# Mutating a minibinder against UPF0125 protein QT397_22835

The target was the gammaproteobacterial UPF0125 protein QT397_22835.

Target sequence: MTEEKTISVEVVYALPHEQRLMRLLVSEGTTAREALIRSGIPKEYPEVDPDTAKMGIFAQVLGSKGLPPAESYVLQPGDRVEVYRPLIADPKEARKQRAEKAKRMAEKKKGAEGTSA

Starting binder: SEEEEEEEIEELMEQAYQQMLPGYLDRVERERRRGGLSRRVLRRIFREFMESILDMVEDYLEERQ

Predicted structure:
């Protein structure tokens, strides 16, 4: 029988108003990219592409400033892979998304207050 | 215009900051547990956080050009 050693890691995806956190047991030698795939986050959130998504550990971007990219960063026990959303610089698109977000937030607050007696 | 570019950069910085802040706070807490937070440790961790935010924004701007 071949013994396989596993480590505990987490993958978190920052949504506009909450975080999606997944806890995983993965084999030693698993990369950050592989953990993202195993988390199921790309299946649940199709905008997250494991090959292009920016990822970080403790707010340090993988593939930047001497850190290995996500495809070759070997996870350590207790690492939490942070999956970042794409930045949106287009002023029209950014204003549109803020207006839609604010509208949805206002509707949620009104709904919550209306159900509270 | 310069006002539009300034608004764009501010928007990009805000987006990067909001997404990376939880990881920075986790790092601060981990260092607190390991040996406490000296001013030297806090300054180093904060500098690295700011550099990461700038890197994310600069990478986006370079890819756009």
């Amino acid at each position: 029988m071949t013994e396989e050693k596993t480590i505990s890691v987490e993958v978190v995806y920052a949504l506009p108003h909450e975080q999606r956190l997944m806890r995983l047991l993965v084999s030693e030698g698993t990369t950050a990219r592989e953990a993202l795939i195993r988390s199921g986050i790309p299946k649940e959130y199709p905008e997250v592409d494991p090959d292009t998504a920016k990822m970080g550990i403790f707010a340090q971007v993988l593939g930047s400033k001497g850190l290995p990219p996500a495809e070759s960063y070997v996870l350590q026990p207790g690492d939490r892979v942070e999956v970042y959303r794409p930045l949106i610089a287009d002023p029209k698109e950014a204003r549109k998304q803020r207006a839609e977000k604010a509208k949805r937030m206002a509707e949620k607050k009104k709904g919550a207050e209306g159900t509270s007696a | 215009s310069e006002e539009e570019e300034e608004e764009e950069i501010e928007e990009l910085m805000e987006q990067a900051y909001q997404q990376m802040l939880p990881g920075y706070l986790d790092r601060v807490e981990r260092e607190r547990r390991r040996g406490g937070l000296s001013r030297r440790v806090l300054r180093r961790i904060f500098r690295e956080f700011m550099e990461s935010i700038l890197d994310m924004v600069e990478d986006y701007l370079e890819e756009r050009q």

All structures and outcomes here were predicted by computation, and none was measured.

## Variant 1: E48D and E63D

E48D and E63D, in the binder's second helix, left the modelled interaction about the same, so the starting design remained the baseline. Shortening Glu48 exchanged a hydrogen bond to target Gln60 for a backbone hydrogen bond to target Lys65, which also gained a salt bridge from binder Glu51. Glu63 had only grazed target Lys54, so probably had little to lose.

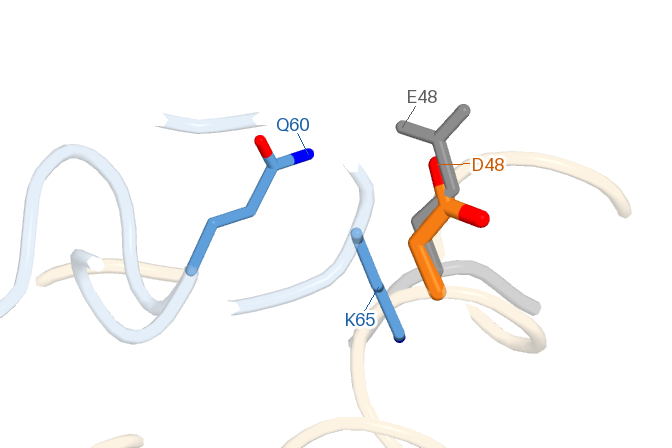
E48D near target Gln60 and Lys65, with the old side chain gray, the new one orange and target residues blue. Throughout, dashed lines are the polar contacts of just the one model drawn; the description keeps to bonds found in a majority of the models.

## Variant 2: Q15A and R30V

The predicted effect of Q15A and R30V, in the first helix, was neutral, and neither was kept. Alanine gave up Gln15's hydrogen bond to the target's Ile88 backbone and most of its packing against Leu87, while valine preserved Arg30's contact with target Phe58. The contacts did not explain why the losses were tolerated.

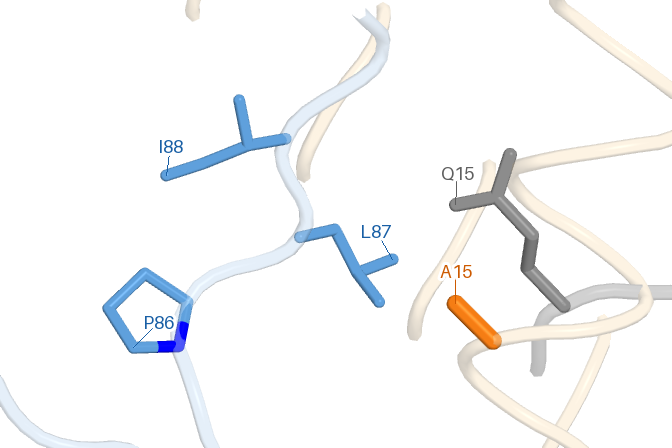
Q15A beside target Pro86, Leu87 and Ile88.

## Variant 3: E8L, D26A and E48D

With E8L, D26A and E48D, the modelled interaction got stronger, and this became the baseline. In the first helix, Leu8 lay against target Ala89, as glutamate had. Ala26 lost aspartate's salt bridge to target Arg80 but packed against both it and Phe58. Asp48 lost the hydrogen bond to target Gln60. Nonpolar side chains may have suited the target's alanine and phenylalanine better than acids did, although no mutation was tested alone.

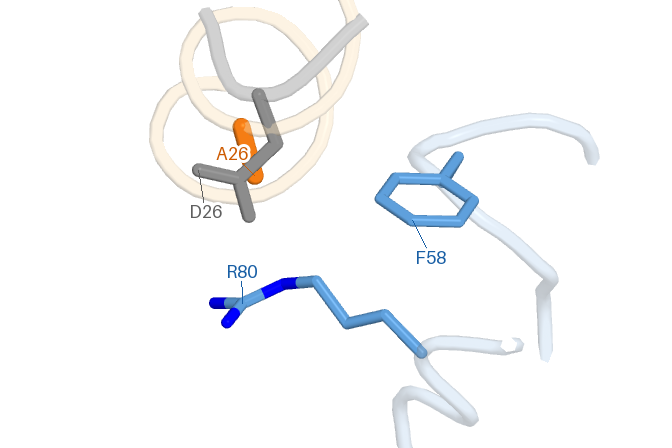
D26A with target Phe58 and Arg80.

## Variant 4: A16M, M20V and D55E

A16M, M20V and D55E had a negative predicted effect and were dropped. In the first helix, Met16 gained packing against target Leu87, but Val20 reached only Ala59 of the target patch that Met20 had covered, losing Val61 and Tyr84. In the second, Glu55 lost aspartate's hydrogen bond to target Ser64. Valine may have been too short, and its branching also tends to disfavor helices.

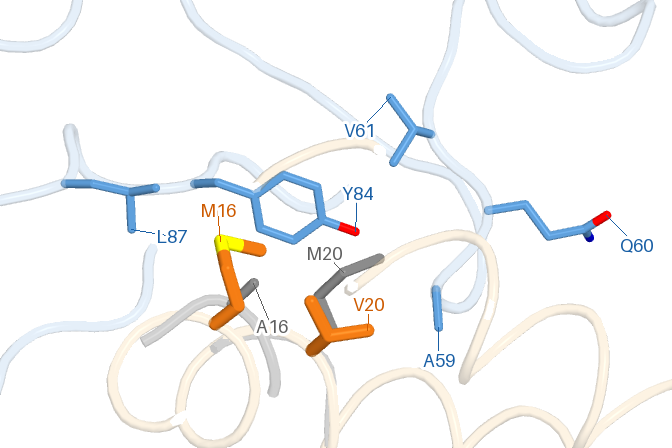
M20V and A16M among target Ala59, Val61, Tyr84 and Leu87.

## Variant 5: D55Y and Y60H

The second-helix mutations D55Y and Y60H strengthened the modelled interaction and joined the baseline. Tyr55 gave up the hydrogen bond to target Ser64 but still packed there and also reached Val61. His60 retained tyrosine's contact with target Leu87, though not with Ala89. Covering a hydrophobic loop residue with the Tyr55 ring was a plausible benefit, but the result belonged to the pair.

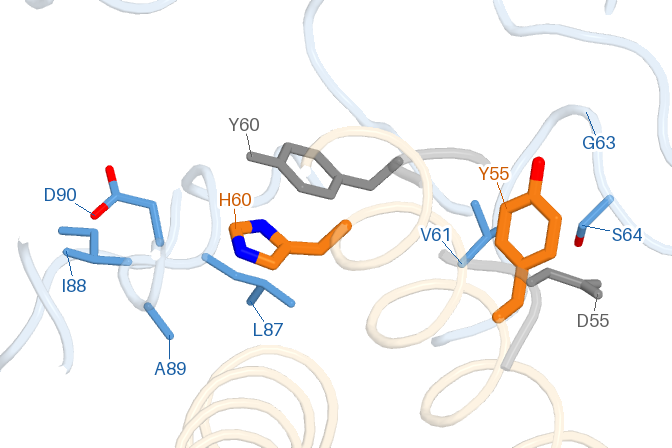
D55Y and Y60H with target Val61, Ser64, Leu87 and Ala89.

## Variant 6: A16E, R47H and M56W

A16E, R47H and M56W had a strongly negative predicted effect, so the baseline stood. The binder could no longer be placed reliably, leaving only the old contacts as clues. Met56 had nestled against target Lys54, Val61 and Tyr84, Ala16 had brushed target Leu87, and Arg47 had made no lasting contact. Tryptophan may have crowded the interface, or Glu16 may have brought charge too near the leucine.

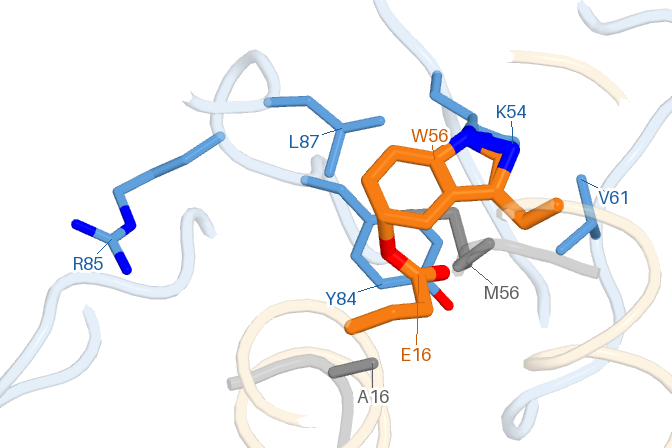
M56W and A16E with target Lys54, Val61, Tyr84 and Leu87.

## Variant 7: R30Y and E51D

The modelled interaction hardly changed with R30Y and E51D, which were not retained. Tyr30 leaned on target Phe58 as arginine had, suggesting that either supplied a suitable surface. The shorter Asp51 lost a salt bridge to target Lys65, while binder Ser52 gained a hydrogen bond to the target's Val61 backbone.

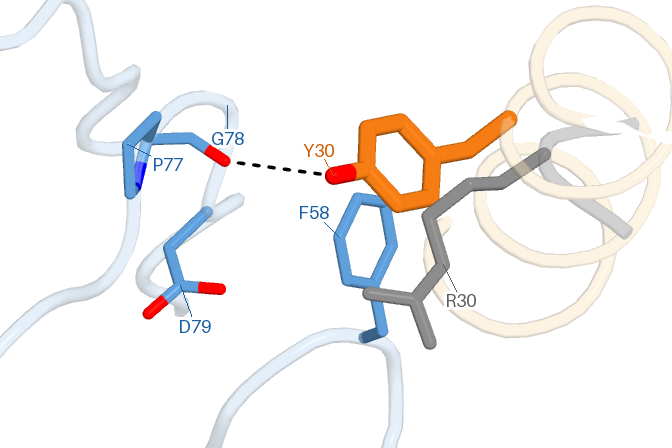
R30Y near target Phe58, Pro77, Gly78 and Asp79.

## Variant 8: M20L and M50Q

For M20L and M50Q the predicted effect was positive, and both entered the baseline. Leu20 kept methionine's contacts with target Ala59 and Tyr84, while position 50, in the second helix, had no stable target contact before or after. Binder Tyr55 gained a hydrogen bond to the target's Gly63 backbone, and binder Met56 traded target Lys54 and Val61 for Leu87. The less flexible leucine may have fitted more readily, but a contribution from Gln50 could not be excluded.

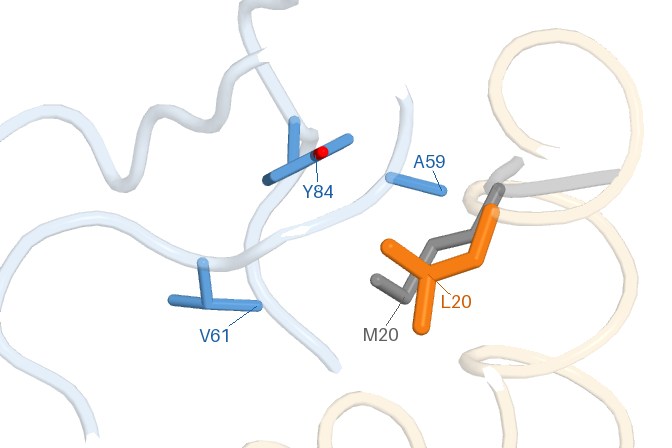
M20L with target Ala59, Val61 and Tyr84.

## Variant 9: E11D, Q19R and L20K

The first-helix mutations E11D, Q19R and L20K made the modelled interaction far weaker and were discarded. No dependable arrangement of the complex emerged. Previously, binder Glu11 had paired with target Arg98, and binder Gln19 had packed against target Tyr84 and Arg85, hydrogen-bonding to the latter's backbone. Arginine might have disrupted that fit, and Lys20 probably put a charge on a nonpolar patch.

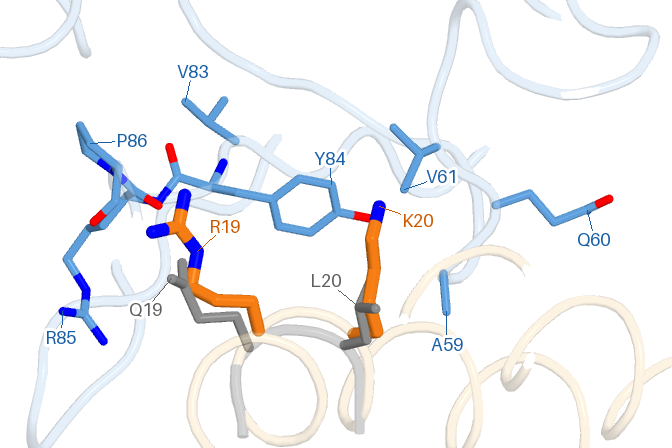
Q19R and L20K, laid onto the earlier design's pose, near target Ala59, Val61, Tyr84 and Arg85.

## Variant 10: G23L, D48H and D59W

A large negative predicted effect followed G23L, D48H and D59W, and none was kept. Gly23, in the first helix, had skimmed the target; leucine pressed against target Ala59, Glu82 and Tyr84, while binder Pro22 and Ala26 lost their packing. His48 hydrogen-bonded to target Gln60, and Trp59 replaced a salt bridge to target Lys54 with packing against Lys54 and Val61. Leucine may have wedged the helix away, or the lost charge pair may have mattered.

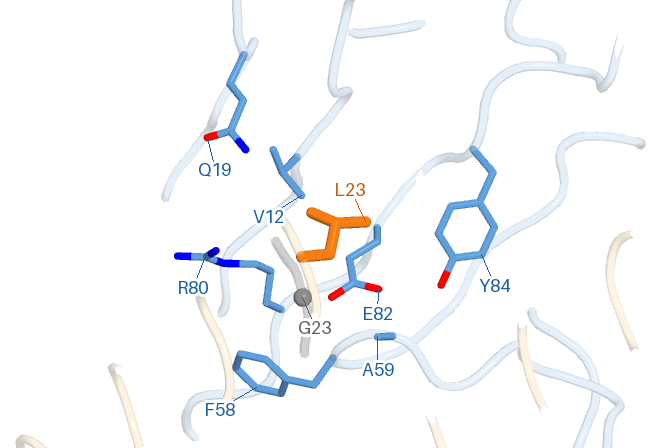
G23L amid target Phe58, Ala59, Arg80, Glu82 and Tyr84.

## Variant 11: P22V and E51D

The modelled interaction became much weaker with P22V and E51D, leaving the baseline in place. Val22, in the first helix, lost most of proline's contact with target Gln19, whereas Asp51 gained a salt bridge to target Lys65. Since E51D had been tolerated in variant 7, P22V was the likelier cause. Proline restricts the backbone and may have shaped the helix to fit.

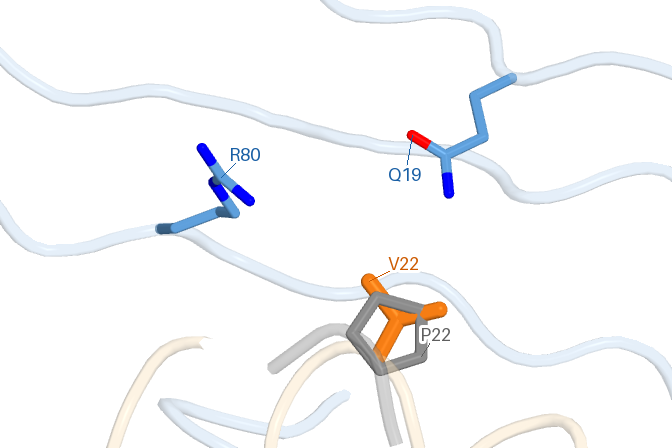
P22V with target Gln19 and Arg80.

## Variant 12: Y24F and D59E

Y24F and D59E were predicted to be neutral and were set aside. Position 24, in the first helix, only brushed target Ala59 with either ring, so its hydroxyl seemed dispensable. Glu59, in the second, preserved the salt bridge to target Lys54, suggesting that either acid could serve.

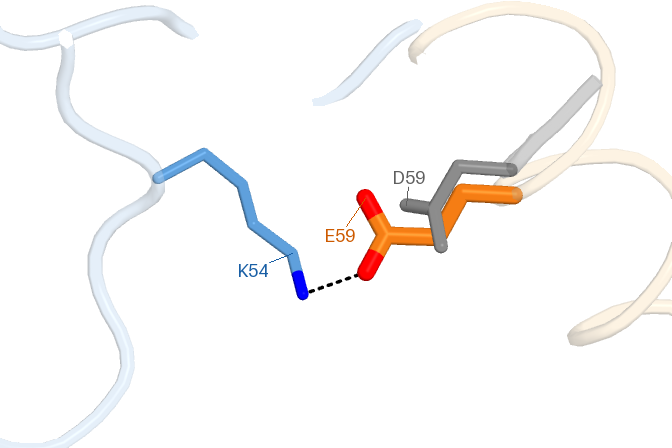
D59E beside target Lys54.

## Variant 13: E11D and Y24F

Combining E11D with Y24F made no appreciable difference to the modelled interaction, and the baseline held. Asp11 lost packing against target Ala94 but kept the salt bridge to Arg98 on the same target helix, while Phe24 remained peripheral. This tolerance pointed toward Q19R or L20K as the trouble in variant 9.

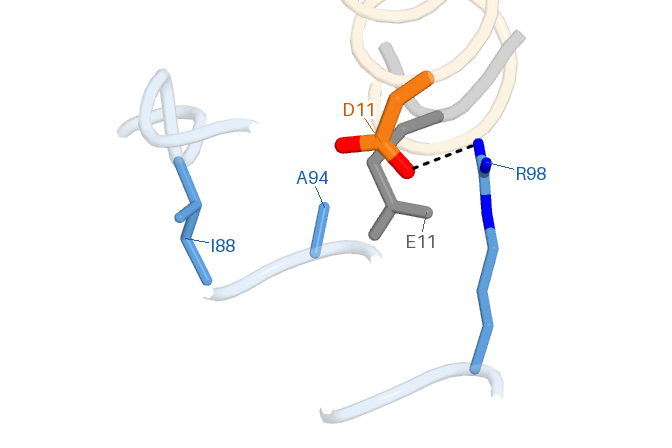
E11D with target Ile88, Ala94 and Arg98.

## Variant 14: L8I, L20W and P22E

The predicted effect of L8I, L20W and P22E was sharply negative, and they were dropped. Ile8 reached target Pro91. Trp20 hydrogen-bonded to the target's Ala59 backbone but lost leucine's contact with Tyr84, and Glu22 replaced packing against target Gln19 with a hydrogen bond. The new bonds apparently could not offset an oversized residue at 20, the loss of proline, or both.

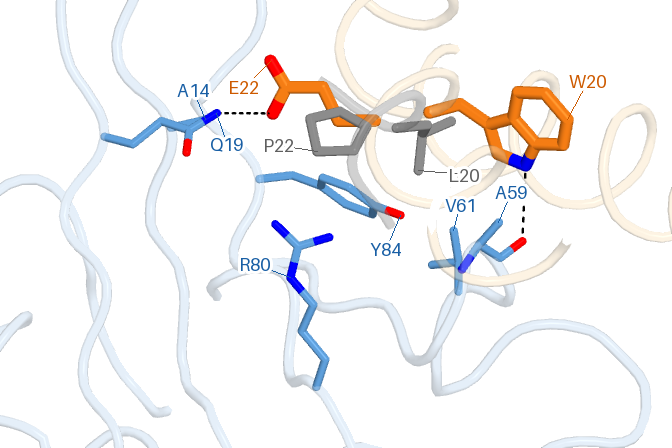
L20W and P22E near target Gln19, Ala59, Val61 and Tyr84.

## Variant 15: L12I and R30F

With L12I and R30F the modelled interaction stayed level, so neither was adopted. Ile12, in the first helix, maintained the hydrophobic contact with target Leu87. Phe30 lost arginine's hydrogen bond to the target's Pro77 backbone but rested against Phe58 and Gly78, perhaps an even exchange.

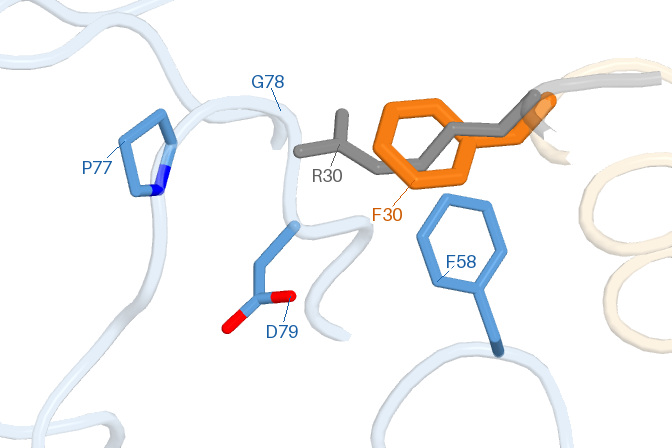
R30F with target Phe58, Pro77, Gly78 and Asp79.

## Variant 16: E7L and Y24L

E7L and Y24L had essentially no predicted effect and were not carried forward. Before and after, these first-helix positions only grazed target Arg98 and Ala59, respectively, which probably explained their tolerance.

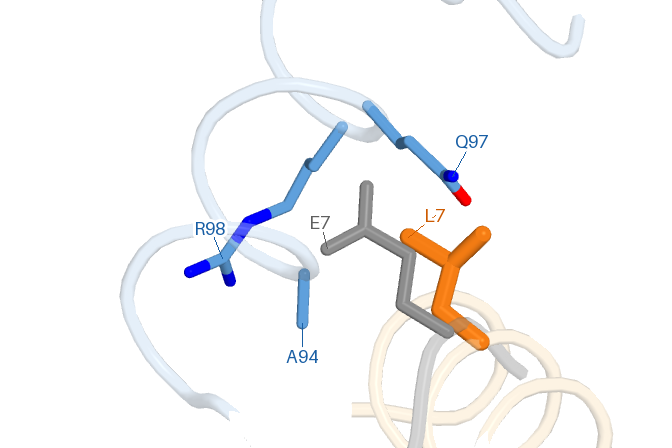
E7L near target Ala94, Gln97 and Arg98, with the old binder laid onto the new pose.

## The resulting design

Variant 8 was the best overall, carrying E8L, M20L, D26A, E48D, M50Q, D55Y and Y60H. Its modelled interaction was far stronger than the starting design's, and its interface was predicted with confidence.

Final binder: SEEEEEELIEELMEQAYQQLLPGYLARVERERRRGGLSRRVLRRIFRDFQESILYMVEDHLEERQ

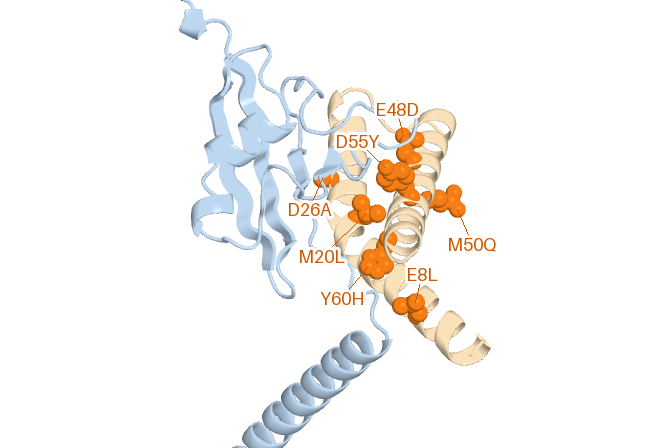
The whole final complex, with the target pale blue, the binder pale orange and side chains that differ from the start as orange spheres.

## What this target wants from a binder

The predictions favored moderately sized hydrophobic side chains at the center: binder Leu20 against target Ala59 and Tyr84, and binder Met56 and Leu12 (or Ile12) against target Leu87. They also favored binder Ala26 beside target Phe58, and an aromatic Tyr55 over target Val61 and Ser64. Because mutations came in groups, these individual preferences remained inferences.

Around that center, the favored design had acids at binder positions 11 and 59, facing target Arg98 and Lys54, and either length served. Binder Gln15, Gln19 and Ser52 hydrogen-bonded to the target's backbone, although Gln15 appeared replaceable. Binder position 30 accepted arginine, valine or an aromatic ring against target Phe58.

The predictions also favored keeping binder Pro22 and Gly23. They went against variants that put valine, lysine or tryptophan at binder position 20, tryptophan at 56 or 59, or new charges at 16 or 19.